# Designing a minibinder for an arginine-rich face of shikimate kinase

The most distinctive residue at this site is an arginine that shares a helix with three others, making a strongly positive ridge with an acidic patch nearby. The target is shikimate kinase from Acidobacteriota, and the binder is a 72-residue helical minibinder. All structures and binding effects here come from computation, not measurement.

Target: MRVFLVGFMAAGKSRIGRRLARSLGWTFLDLDTEIAEHEGQPVADLIVERGESYFRERETAALERCAAIDQAVIATGGGVFALERNRRLIAELGTSVWLDPPWEALCRRAQQSHKRRPLFESPDQARALYESRLESYRQAELRIRTRGTERKRDVAAEIVRRLGLVEETPS

Starting binder: GAAEDLARVEELVAEAEGVIAEFEAAGKPKLARVLESIVYKHVPDEPLTEEDYLPVIDQLRIEIARFRARLQ

The two are predicted to dock like this:
């Protein structure tokens, strides 16, 4: 069983994903981290040096490598599920779960981080990208709507219930 | 408790910083930057108030061990 977390940047895929994997006793994998480790350099550097098209091919290759890992929660970058070939791969490999907080929560999280997020410095462009991806995200097998203020363990517990999964060693 | 978990995170970050320095000394600065970016991605910007650090501790331990193995 593999669970792929999809959704826009700042949706909480890594934080919720780490919590979900721990509660299941599963492996957590961040796809961008896997790509960086595989390529031997950070994703940002890879994009600068090799271009976005090359990076998108590495995302697809990284999804293919997930076939070798079972019982995993995979957090994907915001553009992964936007590509039809990646949606097909994810459907063959496991279950897609869309983390869907409202736009305002995405903006708030992006502003609260001291990490630079150049896209959010142009709100109109960020909103347009978000809206352009919604039809792709809607194709996920499960949609988890949030207010964006929930505890990550509560969101993870809802995913467990909605997918009919079993937690490892209840608290 | 939470104070002990945060202290554990801080110890793991310090351990990761040591491994980063080893990669730099080995002439592998790109891998040093990969590990640095991983630490940055897992460690929250602000202290957690309503969640524990156990998932963060899990991932830091895994990644540090993985990168140590790459030093041979």
């Amino acid at each position: 069983m593999r669970v792929f977390l999809v959704g826009f940047m700042a949706a909480g895929k890594s934080r919720i994903g780490r919590r979900l994997a721990r509660s299941l006793g599963w492996t957590f994998l961040d796809l961008d981290t896997e790509i960086a480790e595989h390529e031997g350099q950070p994703v940002a550097d890879l994009i600068v040096e090799r271009g976005e098209s090359y990076f998108r091919e590495r995302e697809t290759a990284a999804l293919e490598r997930c076939a070798a890992i079972d019982q995993a929660v995979i957090a994907t970058g915001g553009g992964v599920f936007a590509l039809e070939r990646n949606r097909r791969l994810i459907a063959e490999l496991g279950t897609s779960v869309w983390l869907d907080p409202p736009w305002e929560a995405l903006c708030r999280r992006a502003q609260q981080s001291h990490k630079r997020r150049p896209l959010f410095e142009s709100p109109d462009q960020a909103r347009a990208l978000y809206e352009s991806r919604l039809e792709s995200y809607r194709q996920a097998e499960l949609r988890i709507r949030t207010r964006g203020t929930e505890r990550k363990r509560d969101v993870a517990a809802e995913i467990v219930r909605r997918l009919g999964l079993v937690e490892e060693t209840p608290s | 408790g939470a104070a002990e978990d945060l202290a554990r995170v801080e110890e793991l970050v310090a351990e990761a910083e040591g491994v980063i320095a080893e990669f730099e000394a080995a002439g592998k600065p790109k891998l040093a930057r990969v590990l640095e970016s991983i630490v940055y991605k897992h460690v929250p910007d602000e202290p957690l108030t309503e969640e524990d650090y156990l998932p963060v501790i899990d991932q830091l331990r895994i990644e540090i061990a993985r990168f140590r193995a790459r030093l041979q």

That arginine is target R18, flanked by R15, R19 and R22. Each design makes its replacements in the running best, initially the starting binder, and is compared with it.

## Helices 2 and 3 across the site

The first design is V34→A + R70→M. Binder V34 nestles among target A36, E37, Q41 and P42, while R70 just grazes target E37. The predicted outcome is a strongly destabilized complex. No reliable pose emerges, plausibly because alanine underfills the valine's niche, though R70→M may contribute.

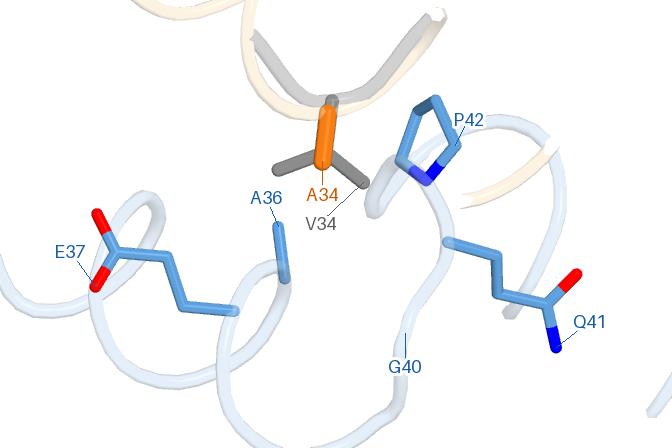
V34→A laid onto the earlier pose near target A36, E37, Q41 and P42, with the old side chain gray, the new one orange and target residues blue. Each close-up shows one of several predicted models, with close polar atoms joined by dashes; a bond that most other predictions lack is treated as absent in the text.

In Y40→K + H42→L + Q59→E + F67→H, binder Y40 starts against target K115, H42 hydrogen-bonds to R18, H42 and Q59 both touch F28, and F67 rests on E37. Taken together, these appear to disfavor predicted binding. E59 forms a salt bridge with target R18 and H67 stays on E37, but L42 cannot hydrogen-bond through its side chain and K40 loses contact. Those losses may outweigh the new bridge.

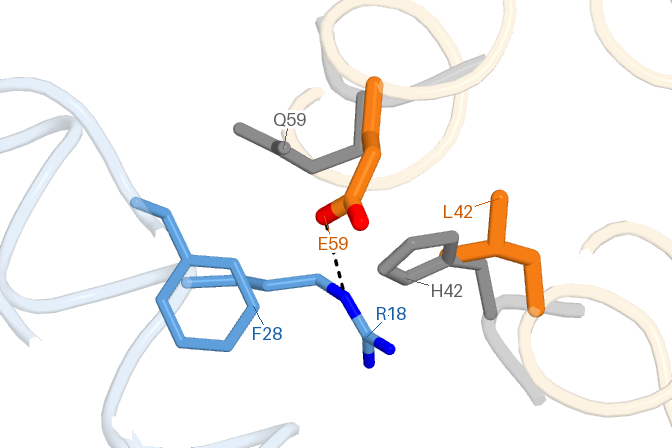
Q59→E and H42→L beside target R18 and F28.

Next is R33→F + P55→G. Binder R33 lies against target P42 and pairs with target D45, and P55 sits against R18, R19 and R22. The computed call is strongly unfavorable, and the model cannot place the binder confidently. Phenylalanine cannot form the salt bridge, and glycine gives up proline's contact surface and rigidity, so either could be responsible.

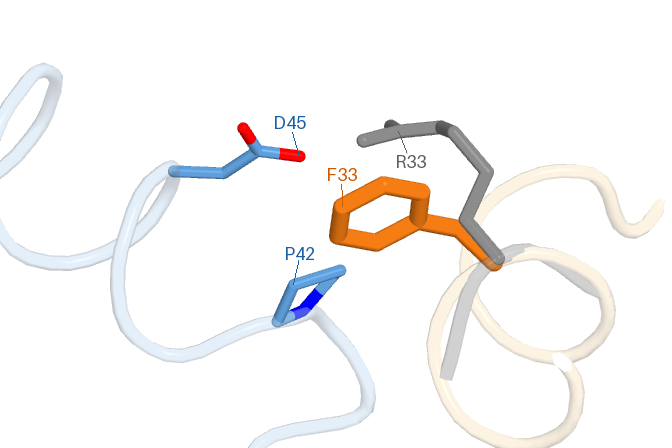
R33→F laid onto the earlier pose beside target P42 and D45.

L48→F + R70→F changes two peripheral binder residues, which only brush target R15 and E37 respectively. The modelled complex is greatly destabilized. Neither phenylalanine finds a steady partner, and the contacts do not explain so large a drop.

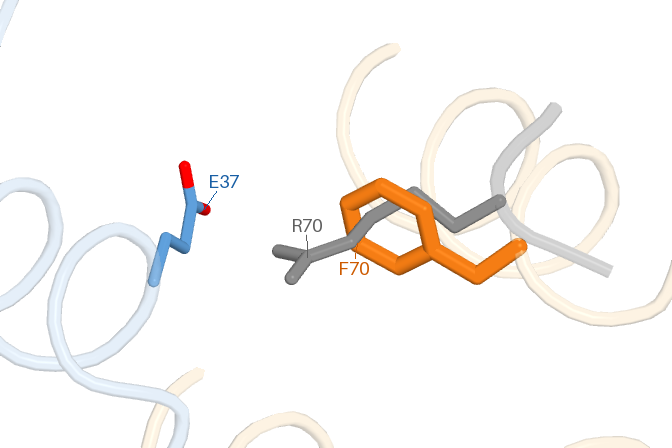
R70→F near target E37.

D45→R + L54→K + Q59→M + F67→Q spans the interface. Binder D45 hydrogen-bonds to target S113 and H114, L54 touches R22, Q59 touches R18 and F28, and F67 touches E37. The set appears to disfavor predicted binding heavily, leaving no dependable pose. Adding positive charge beside target K115 and R22 is a plausible cause, though no replacement is isolated.

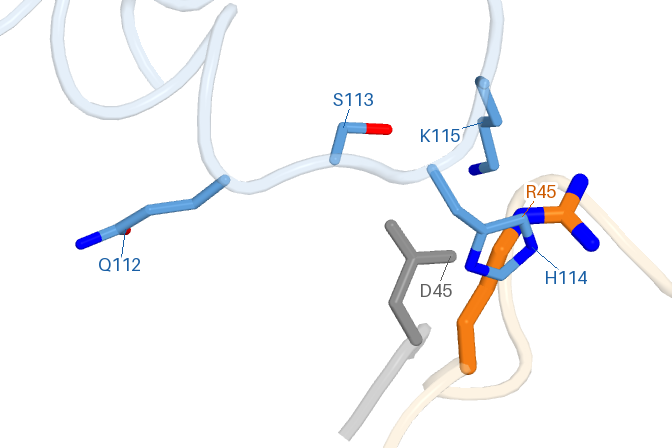
D45→R laid onto the earlier pose beside target Q112, S113, H114 and K115.

K41→L + R70→K replaces a binder lysine that bridges target D30 and D32, plus the arginine at the edge of E37. The predicted call is unfavorable. K70 gains a salt bridge to target E37, but L41 loses its charge pairing, the pose shifts, and binder H42 leaves R18 and F28. The lysine at 41 probably helps hold the binder in register.

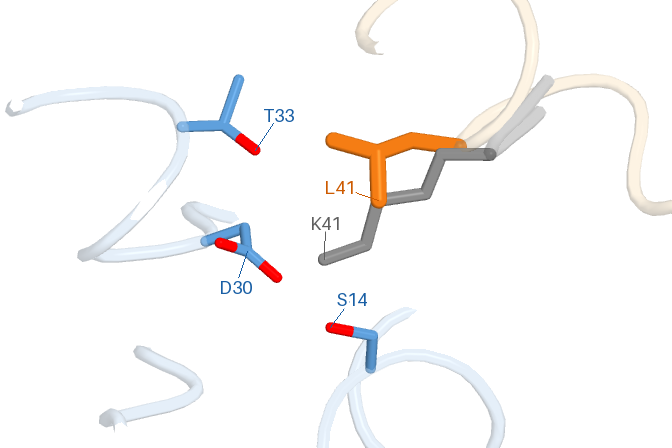
K41→L near target S14, D30 and T33, with the old binder laid onto the new pose.

## Helix 3 and the charges facing it

In V9→I + E63→D, binder V9 has no steady target contact, and E63 sits near the like-charged target E37. The predicted outcome is a more stable complex, and this becomes the running best. Neither new residue holds the target, but the backbone of binder E46 and P47 now hydrogen-bonds to R15. The shorter aspartate likely eases repulsion, although V9→I may also matter.

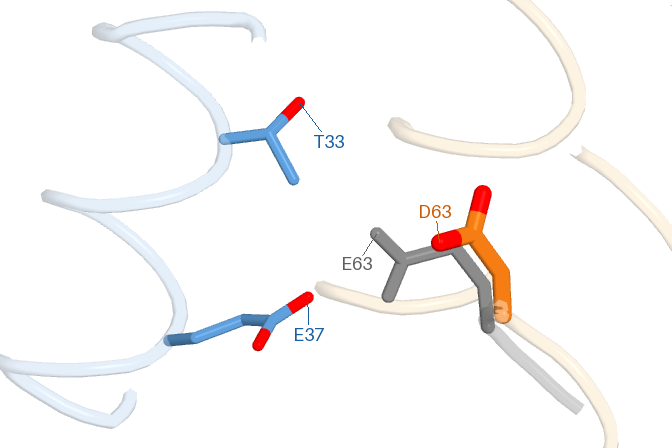
E63→D near target T33 and E37.

P44→Y + D63→K changes a binder proline that skims target R15 and the aspartate just introduced, which has no partner. The pair appears to favor predicted binding and is carried forward. K63 forms salt bridges with target E34 and E37, while Y44 only grazes H114. Giving the acidic patch an opposite charge is the likelier explanation.

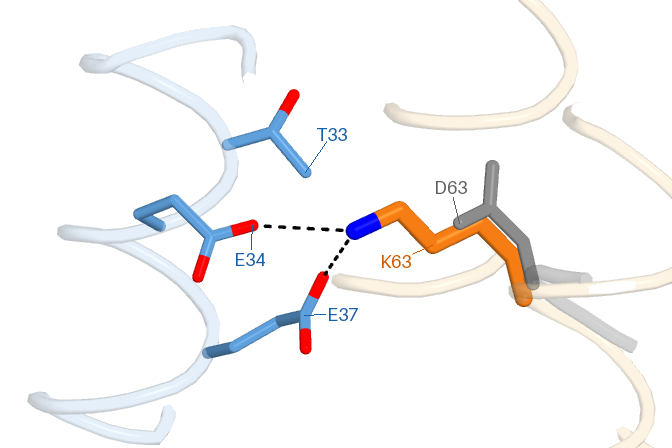
D63→K beside target T33, E34 and E37.

E51→Q + D58→W removes two binder acids. E51 pairs with target K152 and R153 and hydrogen-bonds to their backbone, while D58 pairs with R22. The computed call is unfavorable. Q51 keeps the backbone bonds and W58 lies against target A21, R22 and F28, but the salt bridges are gone. Added surface apparently does not make up for lost charge.

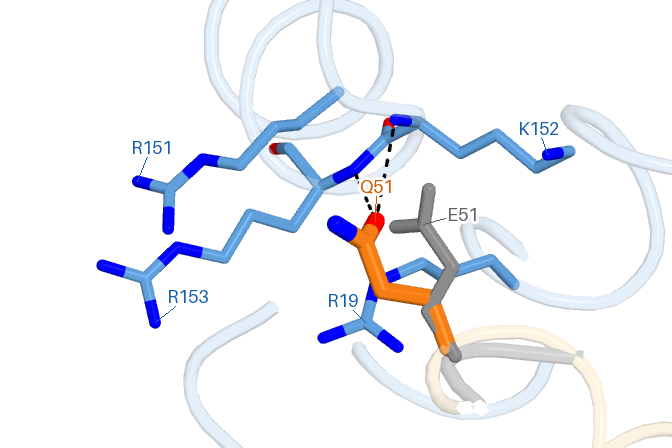
E51→Q among target R19, R151, K152 and R153.

R33→N + P55→E revisits the binder arginine paired with target D45 and the proline against the arginine ridge. The modelled complex is sharply destabilized. E55 keeps the ridge contacts and adds a bridge to target R19, whereas N33 touches P42 but no longer pairs with D45. That lost bridge, or proline's shaping of helix 3, may matter more than the added acid.

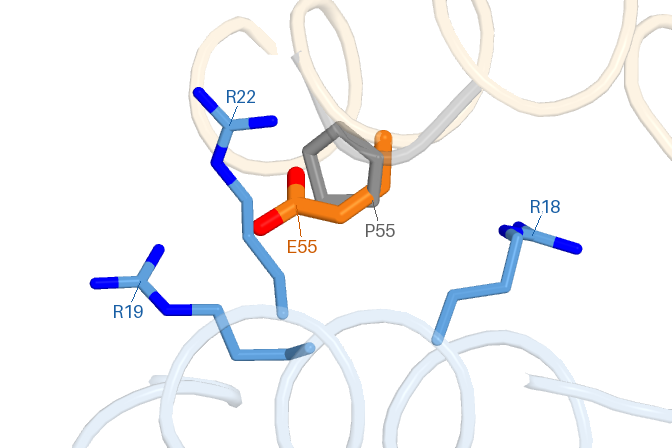
P55→E against target R18, R19 and R22.

## The end of helix 2 and the adjoining loop

In E36→Q + H42→E, binder E36 has no steady partner and H42 hydrogen-bonds to target R18. The pair appears neutral for predicted binding and is not kept. Q36 stays out of contact. E42 forms a salt bridge with target R18, but binder K41 loses its bridge to D32, so gain and loss may cancel.

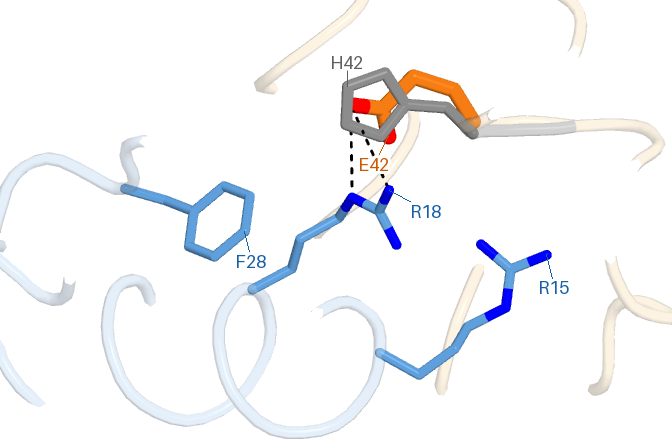
H42→E near target R15, R18 and F28.

Then comes S37→F + D45→Q + D52→Y + D58→Q. Binder S37 has no steady contact, D45 bonds to target S113, H114 and R117, D52 pairs with R15 and K152, and D58 pairs with R22. The predicted call is strongly unfavorable. F37 finds surface around target T33 and A36, Q45 touches K115 and Y52 touches R15 and R18, but all three aspartates' salt bridges disappear. Again, bulk seems a poor substitute for charge.

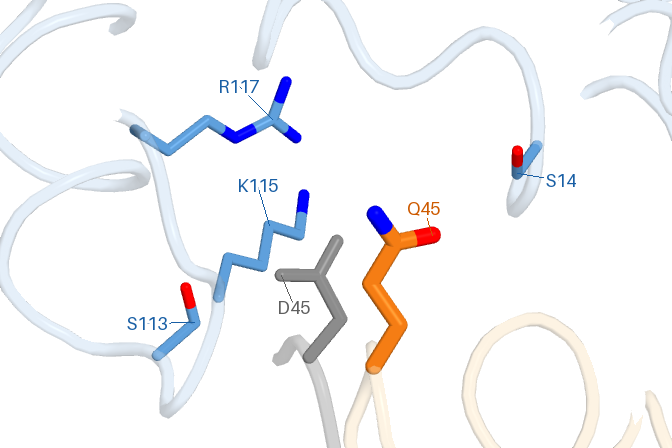
D45→Q near target S14, S113, K115 and R117.

E46→D + P47→N changes two binder loop residues that hydrogen-bond to target R15 through their backbone. The modelled complex is essentially unchanged in stability, so the running best stands. D46 rests against R15, and N47 keeps its backbone bond while adding one to target H114. Backbone contacts need no particular side chain, which may explain the tolerance.

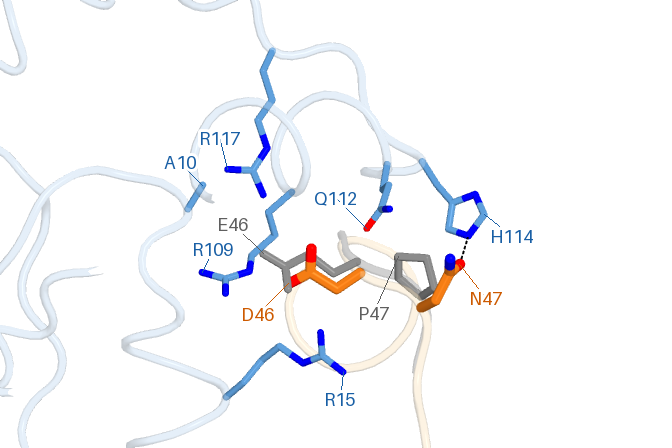
E46→D and P47→N near target R15, R109, Q112, H114 and R117.

In G1→S + E36→Q + S37→N + Y40→N, only binder Y40 starts with steady contacts, lying against target H114 and K115 and bonding to their backbone. The set appears to favor predicted binding and becomes the running best. N40 lets go, and N37 only brushes target P42. Elsewhere, binder K30 gains a hydrogen bond to Q41 and D52 a bridge to R18. The binder may seat better, but the new side chains' contacts do not explain the gain.

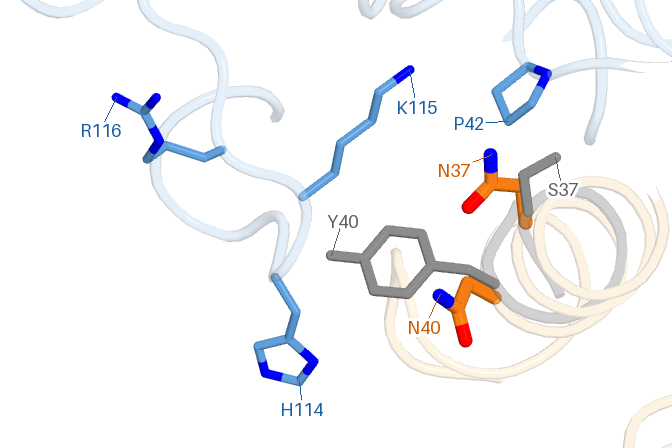
Y40→N and S37→N near target P42, H114, K115 and R116.

L31→V + E46→L alters binder L31, which touches target G40, and E46, which touches S113 and pairs with R15. The computed call is neutral, and neither is kept. V31 still reaches target G40. L46 trades the salt bridge for a backbone bond to R15 and contact with Q112, suggesting that this position can do without its charge.

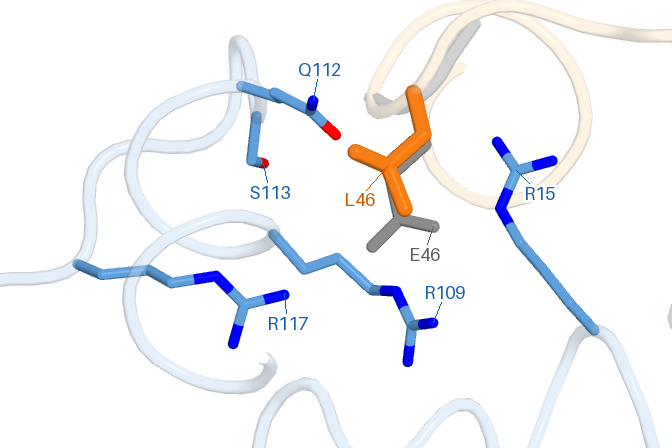
E46→L among target R15, R109, Q112, S113 and R117.

## Around the target's acidic side

K30→Y + R33→I + E46→Y + L54→E starts from binder K30 bonded to target Q41 and E49, R33 paired with D45, E46 paired with R15, and L54 against R22. The predicted outcome is a much less stable complex. Y30 hydrogen-bonds to target E49, Y46 to R117, and E54 bridges R22, yet the salt bridges to target D45, E49 and R15 are lost. Every design replacing R33 fares far worse, which points to that arginine without isolating it.

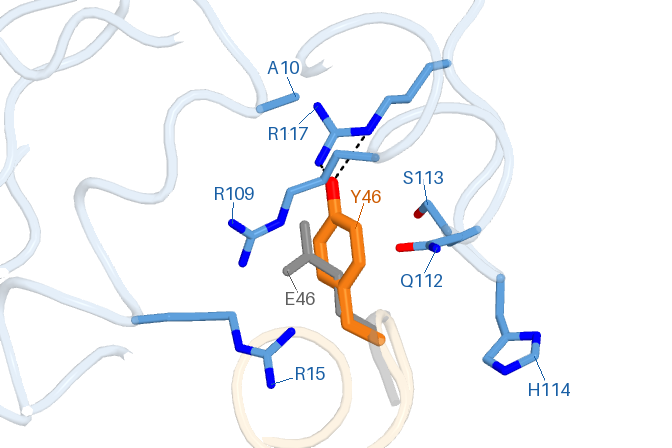
E46→Y among target R15, R109, Q112, S113, H114 and R117.

In N37→Y + K63→H, binder N37 lightly touches target P42, and K63 bridges E34 and E37. The pair appears to disfavor predicted binding and is dropped. Y37 only skims target D32 and T33, H63 keeps just a hydrogen bond to E37, and binder R66 loses E34. A mostly uncharged histidine probably serves this patch less well than lysine.

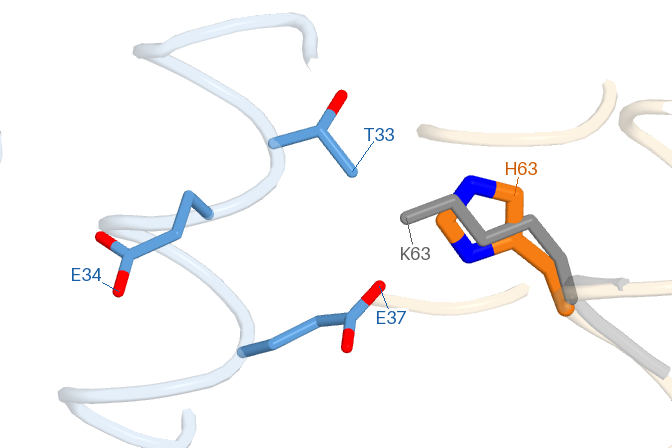
K63→H beside target T33, E34 and E37.

## What this target wants

The best design overall carries G1→S + V9→I + E36→Q + S37→N + Y40→N + P44→Y + E63→K. It is predicted to bind far better than the start, with a confidently modelled interface.

Final binder: SAAEDLARIEELVAEAEGVIAEFEAAGKPKLARVLQNIVNKHVYDEPLTEEDYLPVIDQLRIKIARFRARLQ

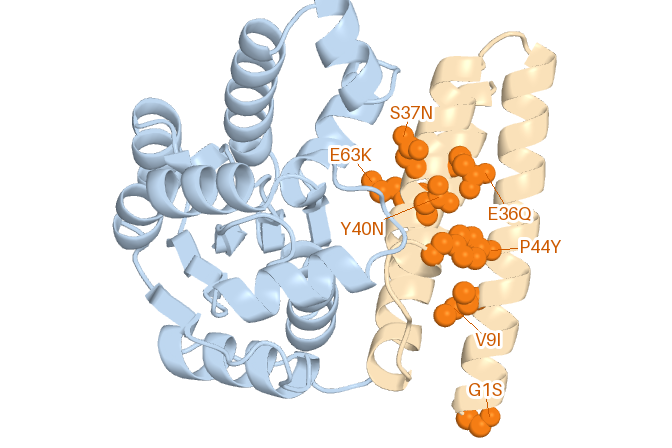
The final complex, with the target pale blue, the binder pale orange and side chains that differ from the start as orange spheres.

Because replacements always come in groups, these preferences are inferences. The predictions favor matching charge patch by patch. Binder E51, D52 and D58 supply acids for target R15, R18, R22, K152 and R153, and binder D45 suits the S113–K115 loop. On the acidic side, they favor positive residues: binder K63 and R66 for target E34 and E37, K41 for D30, R33 for D45, and K30 for E49.

They also favor keeping compact nonpolar contacts, with binder V34 against target A36, Q41 and P42, and P55 against the arginine ridge. Binder positions 31, 46 and 47 tolerate some change, and position 40 need not touch the target.

The things to avoid are an acid at binder position 63, added positive charge facing the basic patches, and trading established salt bridges for aromatic bulk. A new salt bridge does not guarantee a predicted gain, especially when the same design gives up an existing one.